# A nanobody against the hydrophobic surface of azurin

A phenylalanine projects from a helix of azurin from Methylobacillus flagellatus, amid methionines and other aromatic side chains, with lysine and arginine at the margins. This is the site that the starting nanobody (VHH) covers. The structures here are modeled, and every effect on binding is a prediction drawn from them, not a measurement.

Target sequence: ASNCEVNVSAGDSMAFNTRSIDIPKSCKEFTVNFAHTGTASKAGMGHNWVLARSADVNDLAKAGVEAGIDKNFIPPNDPRVLAYTPLVGGGEKTSVTFKPSILKDGESYSFYCSFAFHSFMMRGTVKLVD

Starting nanobody: EVQLVESGGGLVQPGGSLTLSCAASGFTFIPPFMAWYRQAPGKKRELVAGIETDGTTAYMDSVKGRFTISRDNAKNSVYLQMNSLRAEDTAVYYCATVEVDDPNYPYPGTFLWGQGTLVTVSS

The predicted pose of the binder on its target:
């Protein structure tokens, strides 16, 4: 895979396969390919990949619970959500492509799973790198 | 050693009630959430209800209005009051939580399941 693309996964143990993602500043676009490696249903152990400022994750996760599973546990039209994949269940895959220019050098960014309560252990860092 | 122990399952008639309890021990820090999952025969495990340390709750749609989750943070215990039980609520119910190393930086945490308690709703 190119250095402007990353494969991320999570399964029935409710954990991402990585705690950090580095995005080269040279990338005009960056793609996250997300896979659910477990067998559990979307309704029970759904996972996605959501990008936000680190300071916003807790508030977004709470708003996501109110939005419900039909909205991927993501508050609709919320500008704090910088990029996201839909929720997927076991054996399913999805992806999202975004422009790294939405990220500012020196700011703190995180990825997390928006499914109810998952962000307490399902989050990691996103950094722009040379 | 961290342990989750569920209790309160049993056989109940449709329309009946049960209270499930889960005691968590061995944690260094109060878990940021505690939850109930269930696994019905032939089905995948699914989230039933969860509760955070601040009392924020979430429920699956099919149990809203019938089930109530509560927690006692001092005892690291969570309770599920199940009312108006239906045959489709028959399942093994599992308590779940996360063990954290730092309450201000909870990941990587370890997701944990209990042993399960069987609830059978049958005439």
């Amino acid at each position: 895979a190119s250095n402007c693309e990353v494969n991320v996964s999570a399964g029935d143990s409710m954990a991402f396969n990585t705690r950090s993602i580095d995005i080269p500043k040279s990338c005009k676009e960056f793609t996250v390919n997300f896979a659910h490696t477990g067998t559990a249903s979307k309704a029970g152990m759904g996972h996605n990949w959501v990008l936000a400022r680190s300071a916003d994750v807790n508030d977004l996760a709470k708003a996501g619970v109110e939005a419900g599973i039909d909205k991927n546990f993501i508050p609709p039209n919320d500008p704090r959500v910088l990029a996201y994949t839909p929720l997927v269940g076991g054996g399913e895959k999805t992806s999202v492509t975004f422009k790294p220019s939405i990220l500012k050098d020196g700011e703190s960014y995180s990825f997390y799973c928006s499914f109810a309560f998952h962000s307490f252990m399902m989050r990691g860092t996103v950094k722009l790198v040379d | 050693e961290v342990q989750l122990v569920e209790s309160g399952g049993g056989l109940v008639q449709p329309g009946g009630s049960l209270t499930l309890s889960c005691a968590a021990s061995g944690f260094t820090f109060i878990p940021p959430f505690m939850a109930w999952y269930r696994q019905a025969p032939g089905k995948k495990r699914e989230l039933v209800a969860g509760i955070e340390t601040d009392g924020t709750t979430a429920y699956m749609d099919s149990v809203k209005g019938r089930f109530t989750i509560s927690r006692d943070n001092a005892k690291n215990s969570v309770y599920l009051q199940m009312n108006s039980l239906r045959a489709e609520d028959t399942a093994v119910y599992y308590c779940a939580t996360v063990e954290v190393d730092d309450p201000n930086y909870p990941y990587p945490g370890t997701f944990l399941w209990g042993q399960g308690t069987l609830v059978t709703v049958s005439s």

Numbering runs sequentially along each chain, without an antibody scheme. That phenylalanine, azurin F120, initially meets nanobody P32, F33 and E52. CDR2 surrounds azurin K62 with polar side chains, CDR3 reaches azurin M14, R19, M121 and R123, and the framework lies along the target loop around G44. Mutations are always in the nanobody, and each variant is compared with the parent sequence, the best design up to that point.

## CDR2 and the middle of CDR3

The pair E52V and Y107Q is expected to reduce affinity. In the parent, E52 forms a salt bridge with azurin K62 and rests against azurin F117 and F120, while Y107 lies on the target's M121 and R123. The variant has no reliable modeled pose, so its contacts are unknown, and neither mutation can be blamed alone.

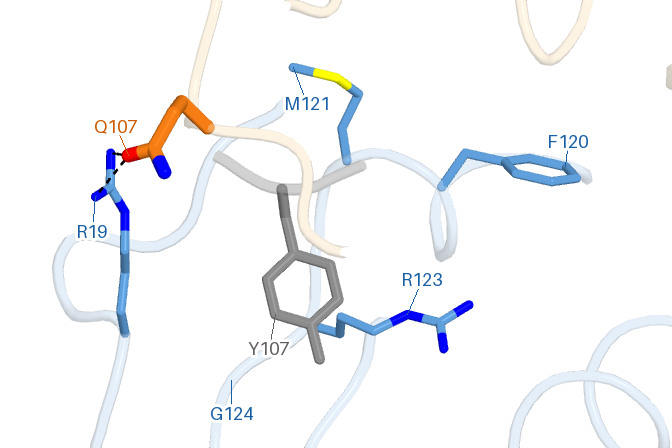
Y107Q, with the old side chain in gray, the new one in orange, and azurin R19, F120, M121, R123 and G124 in blue. Throughout, dashed lines are the polar contacts of just the one model drawn; the discussion ignores those that don't recur across predictions.

With E99R, predicted binding is essentially unchanged, and the parent stays. Neither side chain holds a lasting contact with azurin, which may be why the charge reversal is tolerated. Nearby, nanobody P108 replaces Y107 against azurin M121, and nanobody F33 leaves azurin M14.

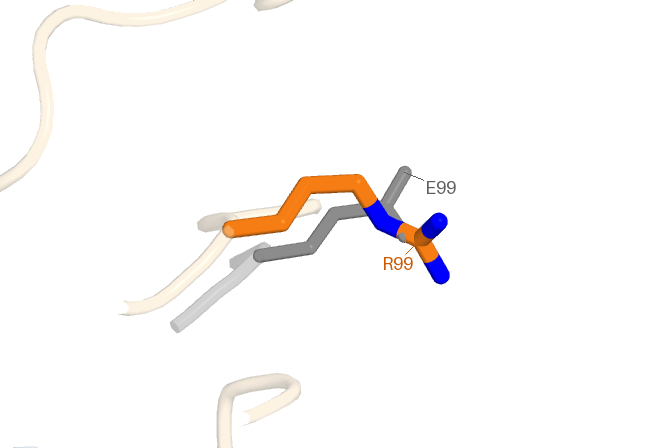
E99R, with no azurin residue close enough to draw.

N104S is predicted to bind more tightly and becomes the parent sequence. Neither asparagine nor serine steadily touches the target, but nanobody P106 now meets azurin F120, and Y107 meets azurin R19. The benefit may therefore be indirect, arising from the way CDR3 settles.

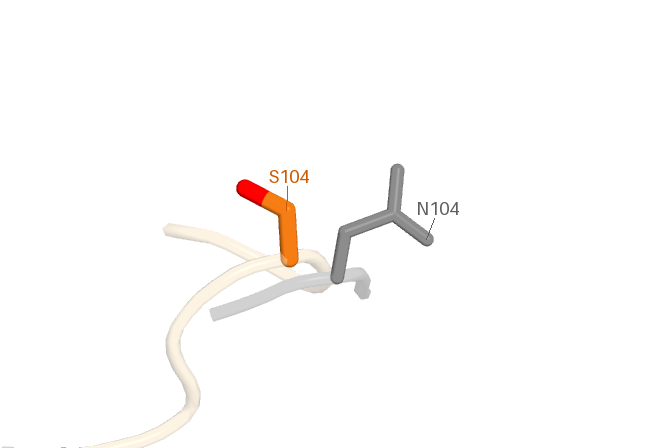
N104S, with the old binder laid onto the new pose and no azurin residue near enough to show.

E52F is expected to reduce affinity sharply. The phenylalanine contacts azurin F117, F120 and M121, but the glutamate's salt bridge to azurin K62 is gone and the nanobody takes a different pose. A ring suits these hydrophobic neighbors in principle, yet here it apparently fails to repay the rearrangement.

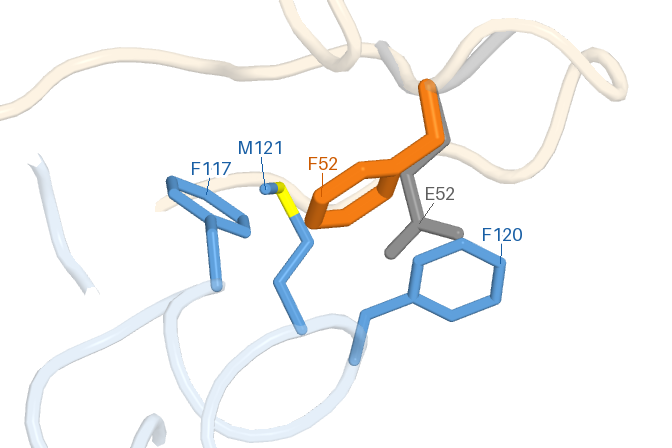
E52F beside azurin F117, F120 and M121, with the old binder laid onto the new pose.

Y107D is predicted to be harmful. The tyrosine lies against azurin R19 and M121, with a backbone hydrogen bond to that arginine; aspartate replaces these contacts with a salt bridge to it. Nanobody Y37 gains a hydrogen bond to the backbone of azurin G44, but E52 and T56 lose their polar links to azurin K62, and P106 leaves azurin F120. Those losses plausibly outweigh the new charge pair.

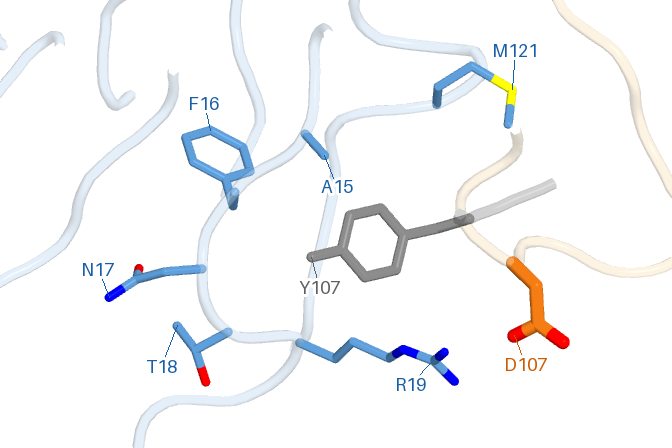
Y107D with azurin residues A15 through R19 and M121.

The T57W variant is inferior by the score. Threonine only grazes azurin V65, and tryptophan finds no steady partner. Although new hydrogen bonds form elsewhere, nanobody L47, A58 and P106 lose contact with azurin F115, F117 and F120, respectively, suggesting that the added bulk disturbs the fit over the aromatic patch.

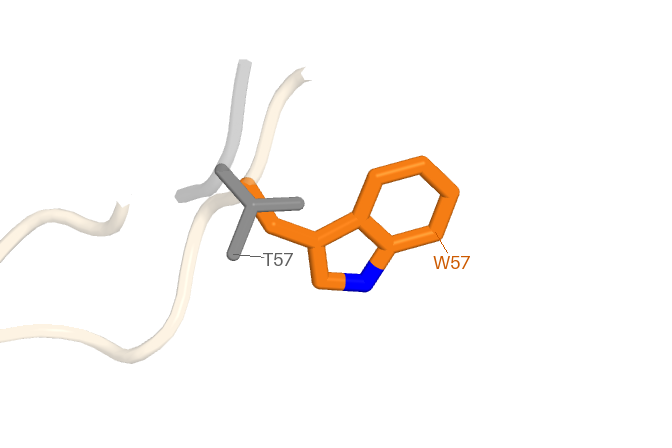
T57W, with no azurin residue within drawing range.

## Over the phenylalanines and methionines

Combining F33L with E52Y reduces predicted binding. Leucine keeps the old ring's contacts with azurin F117 and F120 but no longer reaches azurin M14. Tyrosine covers the target's K62, V65, F117 and F120 at the cost of the salt bridge. The pose shifts too, rearranging the framework around azurin G44, and the effects of the two mutations cannot be separated.

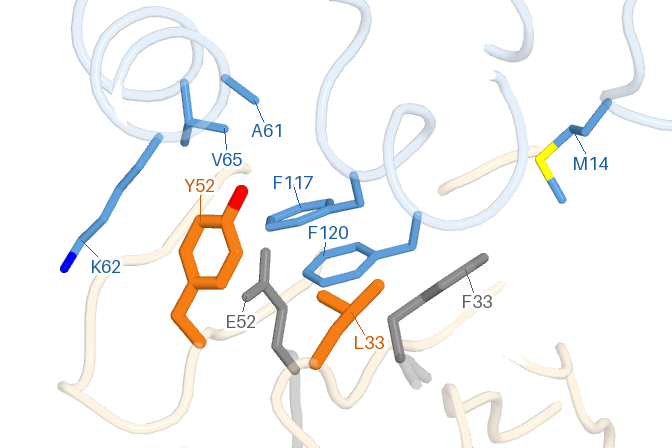
E52Y and F33L among azurin M14, A61, K62, V65, F117 and F120.

F111L is expected to enhance affinity, and it joins N104S in the parent sequence. Phenylalanine touches azurin M14 and M45, whereas leucine touches only M14. A smaller aliphatic side chain may fit more comfortably here, but the contacts alone do not explain the gain.

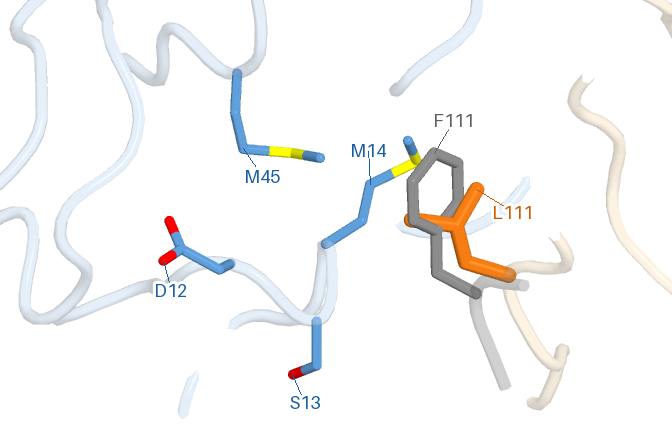
F111L next to azurin D12, S13, M14 and M45.

A variant carrying V98M and P108Y is predicted to bind more weakly. Methionine adds azurin F120 to valine's contact with azurin M121, and tyrosine turns proline's glancing touch on azurin R19 into packing and a hydrogen bond. Nanobody P106, however, comes away from azurin F120. The larger side chains may together crowd CDR3; added contacts do not guarantee a better prediction.

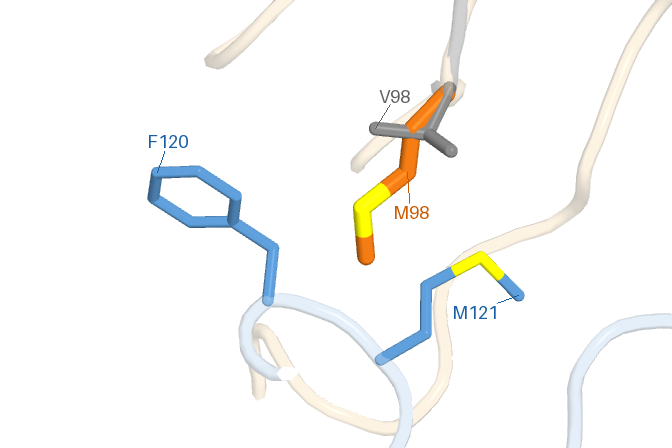
V98M facing azurin F120 and M121.

Predicted binding is reduced by P32M in CDR1. Methionine rests on azurin F120 as proline does, but nanobody P106 loses that same ring and L111 loses azurin M14. Proline's rigidity may help hold a loop shape that flexible methionine does not.

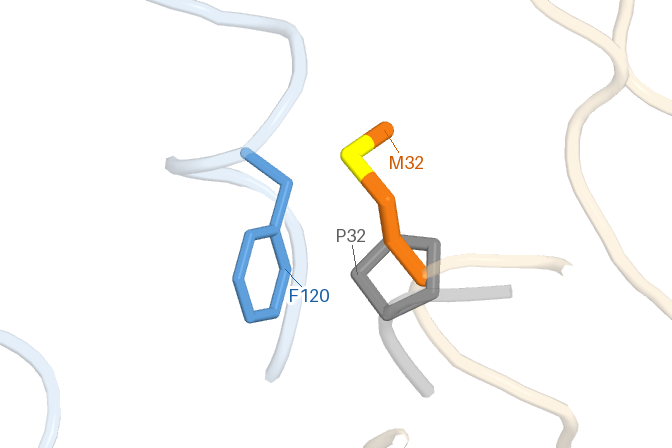
P32M against azurin F120.

## Between the lysine and the arginines

E52T is predicted to be harmless, though it offers no clear gain and is not kept. Threonine retains the contacts with azurin F117 and F120, while the salt bridges from nanobody positions 52 and 54 to azurin K62 disappear. Nanobody T56 now packs against that lysine instead of hydrogen bonding to it, and Y105 engages azurin R123. The charge pairs thus seem replaceable when other contacts compensate.

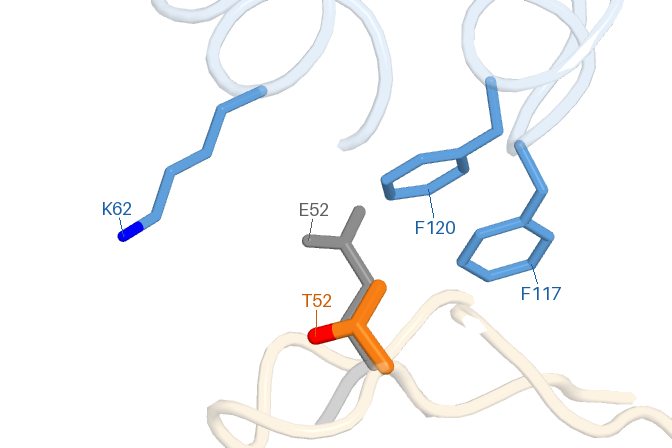
E52T with azurin K62, F117 and F120.

Together, E52F and Y107D improve predicted binding, and both enter the parent sequence. F52 gives up the glutamate's salt bridge but lies across azurin K62, V65, F117 and F120. D107 trades the tyrosine's contact in this parent, azurin R123, for a salt bridge with azurin R19. The pose shifts, bringing nanobody F33 onto azurin M121 and moving nanobody Y37 from azurin G44 to M14 and M45.

Each mutation alone is predicted to be harmful in the earlier parent, so the two may support a pose that neither secures separately. That earlier parent lacks F111L, however, and the leucine may also contribute.

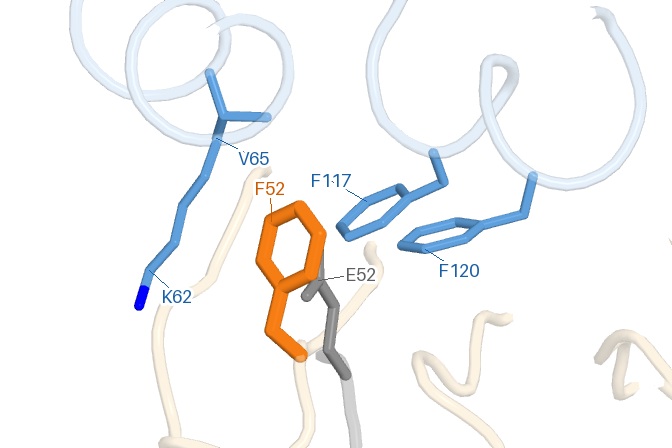
E52F among azurin K62, V65, F117 and F120.

## The CDR3 tip and the edges of CDR1 and CDR2

Y105Q is predicted to be very harmful. In the current pose, the tyrosine leans on azurin F120 and makes a backbone hydrogen bond with azurin R123; glutamine maintains neither. Nanobody Y37 also loses azurin M14 and M45, which suggests that the ring helps seat the whole binder.

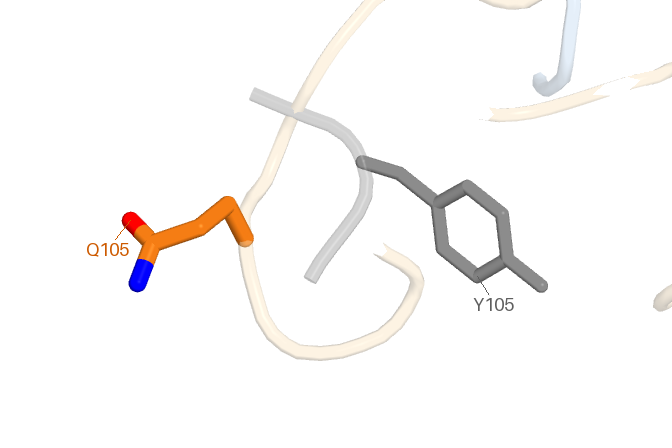
Y105Q, with the old binder laid onto the new pose and no azurin residue close enough to appear.

P106A leaves predicted binding about the same and is not carried forward. Proline and alanine both merely brush azurin R123, consistent with a tolerant position. New contacts from nanobody M60 to azurin A43 and G44, and from nanobody S104 to azurin N58, bring no evident advantage.

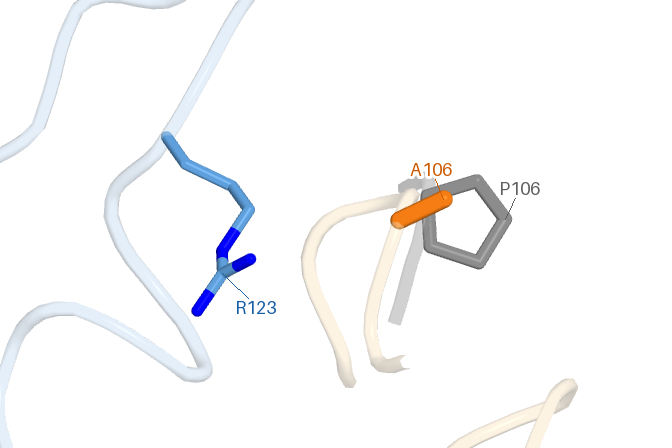
P106A near azurin R123.

I51L is predicted to be neutral, so the parent again stays. Either isomer makes only marginal contact with azurin F117, as might be expected of a conservative change at the periphery. Nanobody Y105 gains hydrogen bonds to azurin S54 and S110, while T56 slips off azurin K62.

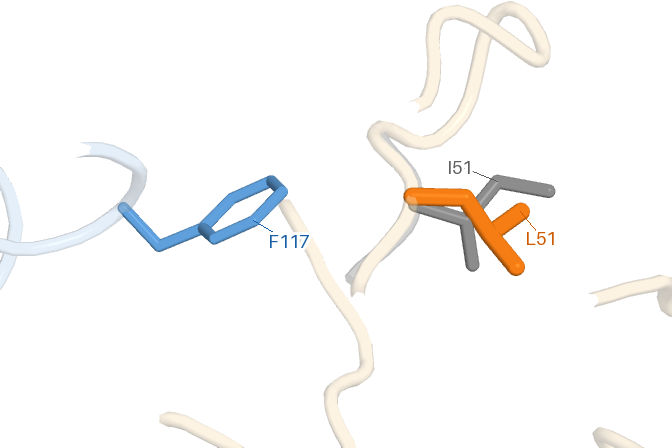
I51L near azurin F117.

With P32V and D54F, the nanobody is predicted to bind far more weakly. The parent's P32 sits against azurin F120, and its D54 supplies the remaining salt bridge to azurin K62. No trustworthy pose emerges for the variant, so lost rigidity and lost charge are both possible causes.

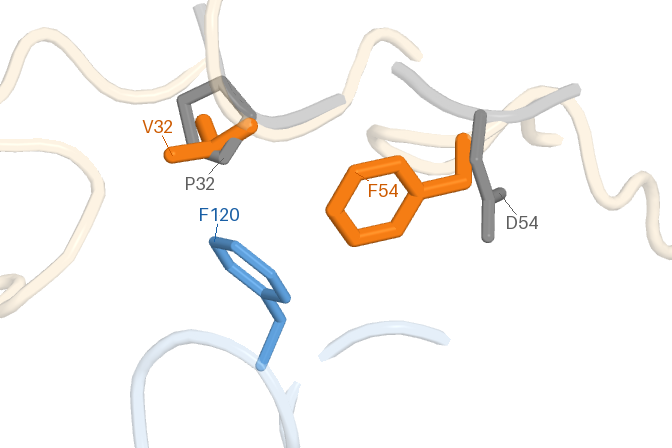
P32V and D54F with azurin F120, the old binder laid onto the new pose.

## The whole interface

The best design carries E52F, N104S, Y107D and F111L. It is far superior to the starting nanobody by the score, and its interface is modeled with confidence.

Final sequence: EVQLVESGGGLVQPGGSLTLSCAASGFTFIPPFMAWYRQAPGKKRELVAGIFTDGTTAYMDSVKGRFTISRDNAKNSVYLQMNSLRAEDTAVYYCATVEVDDPSYPDPGTLLWGQGTLVTVSS

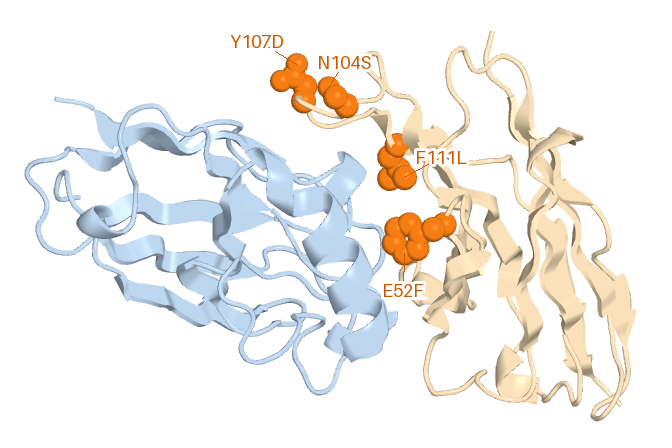
The final complex, with azurin in pale blue, the nanobody in pale orange and the side chains that differ from the start as orange spheres.

The predictions favor a hydrophobic cover over azurin F117, F120 and M121, supplied by aromatic nanobody residues at 33, 52 and 105 alongside compact P32 and V98. Of these, Y105 has the clearest support from a single mutation. Nanobody Y37, L111 and W113 cover azurin M14, with leucine preferred to phenylalanine at 111. The framework also holds the neighboring target loop, through hydrogen bonds from E46 to azurin S41 and between the backbones of L47 and azurin G44.

At the basic margins, the favored design pairs nanobody D54 with azurin K62 and nanobody D107 with azurin R19. D107 and F52 are best treated as a unit, since their predicted benefit appears only together and with L111 present. Serine is preferred to asparagine at nanobody position 104, despite having no steady contact.

The predictions argue against tryptophan at nanobody position 57, enlarging 98 and 108 together, replacing P32 with methionine, or giving up the ring of Y105. Above all, they discourage gaining a local contact at the expense of the fit across azurin's aromatic patch.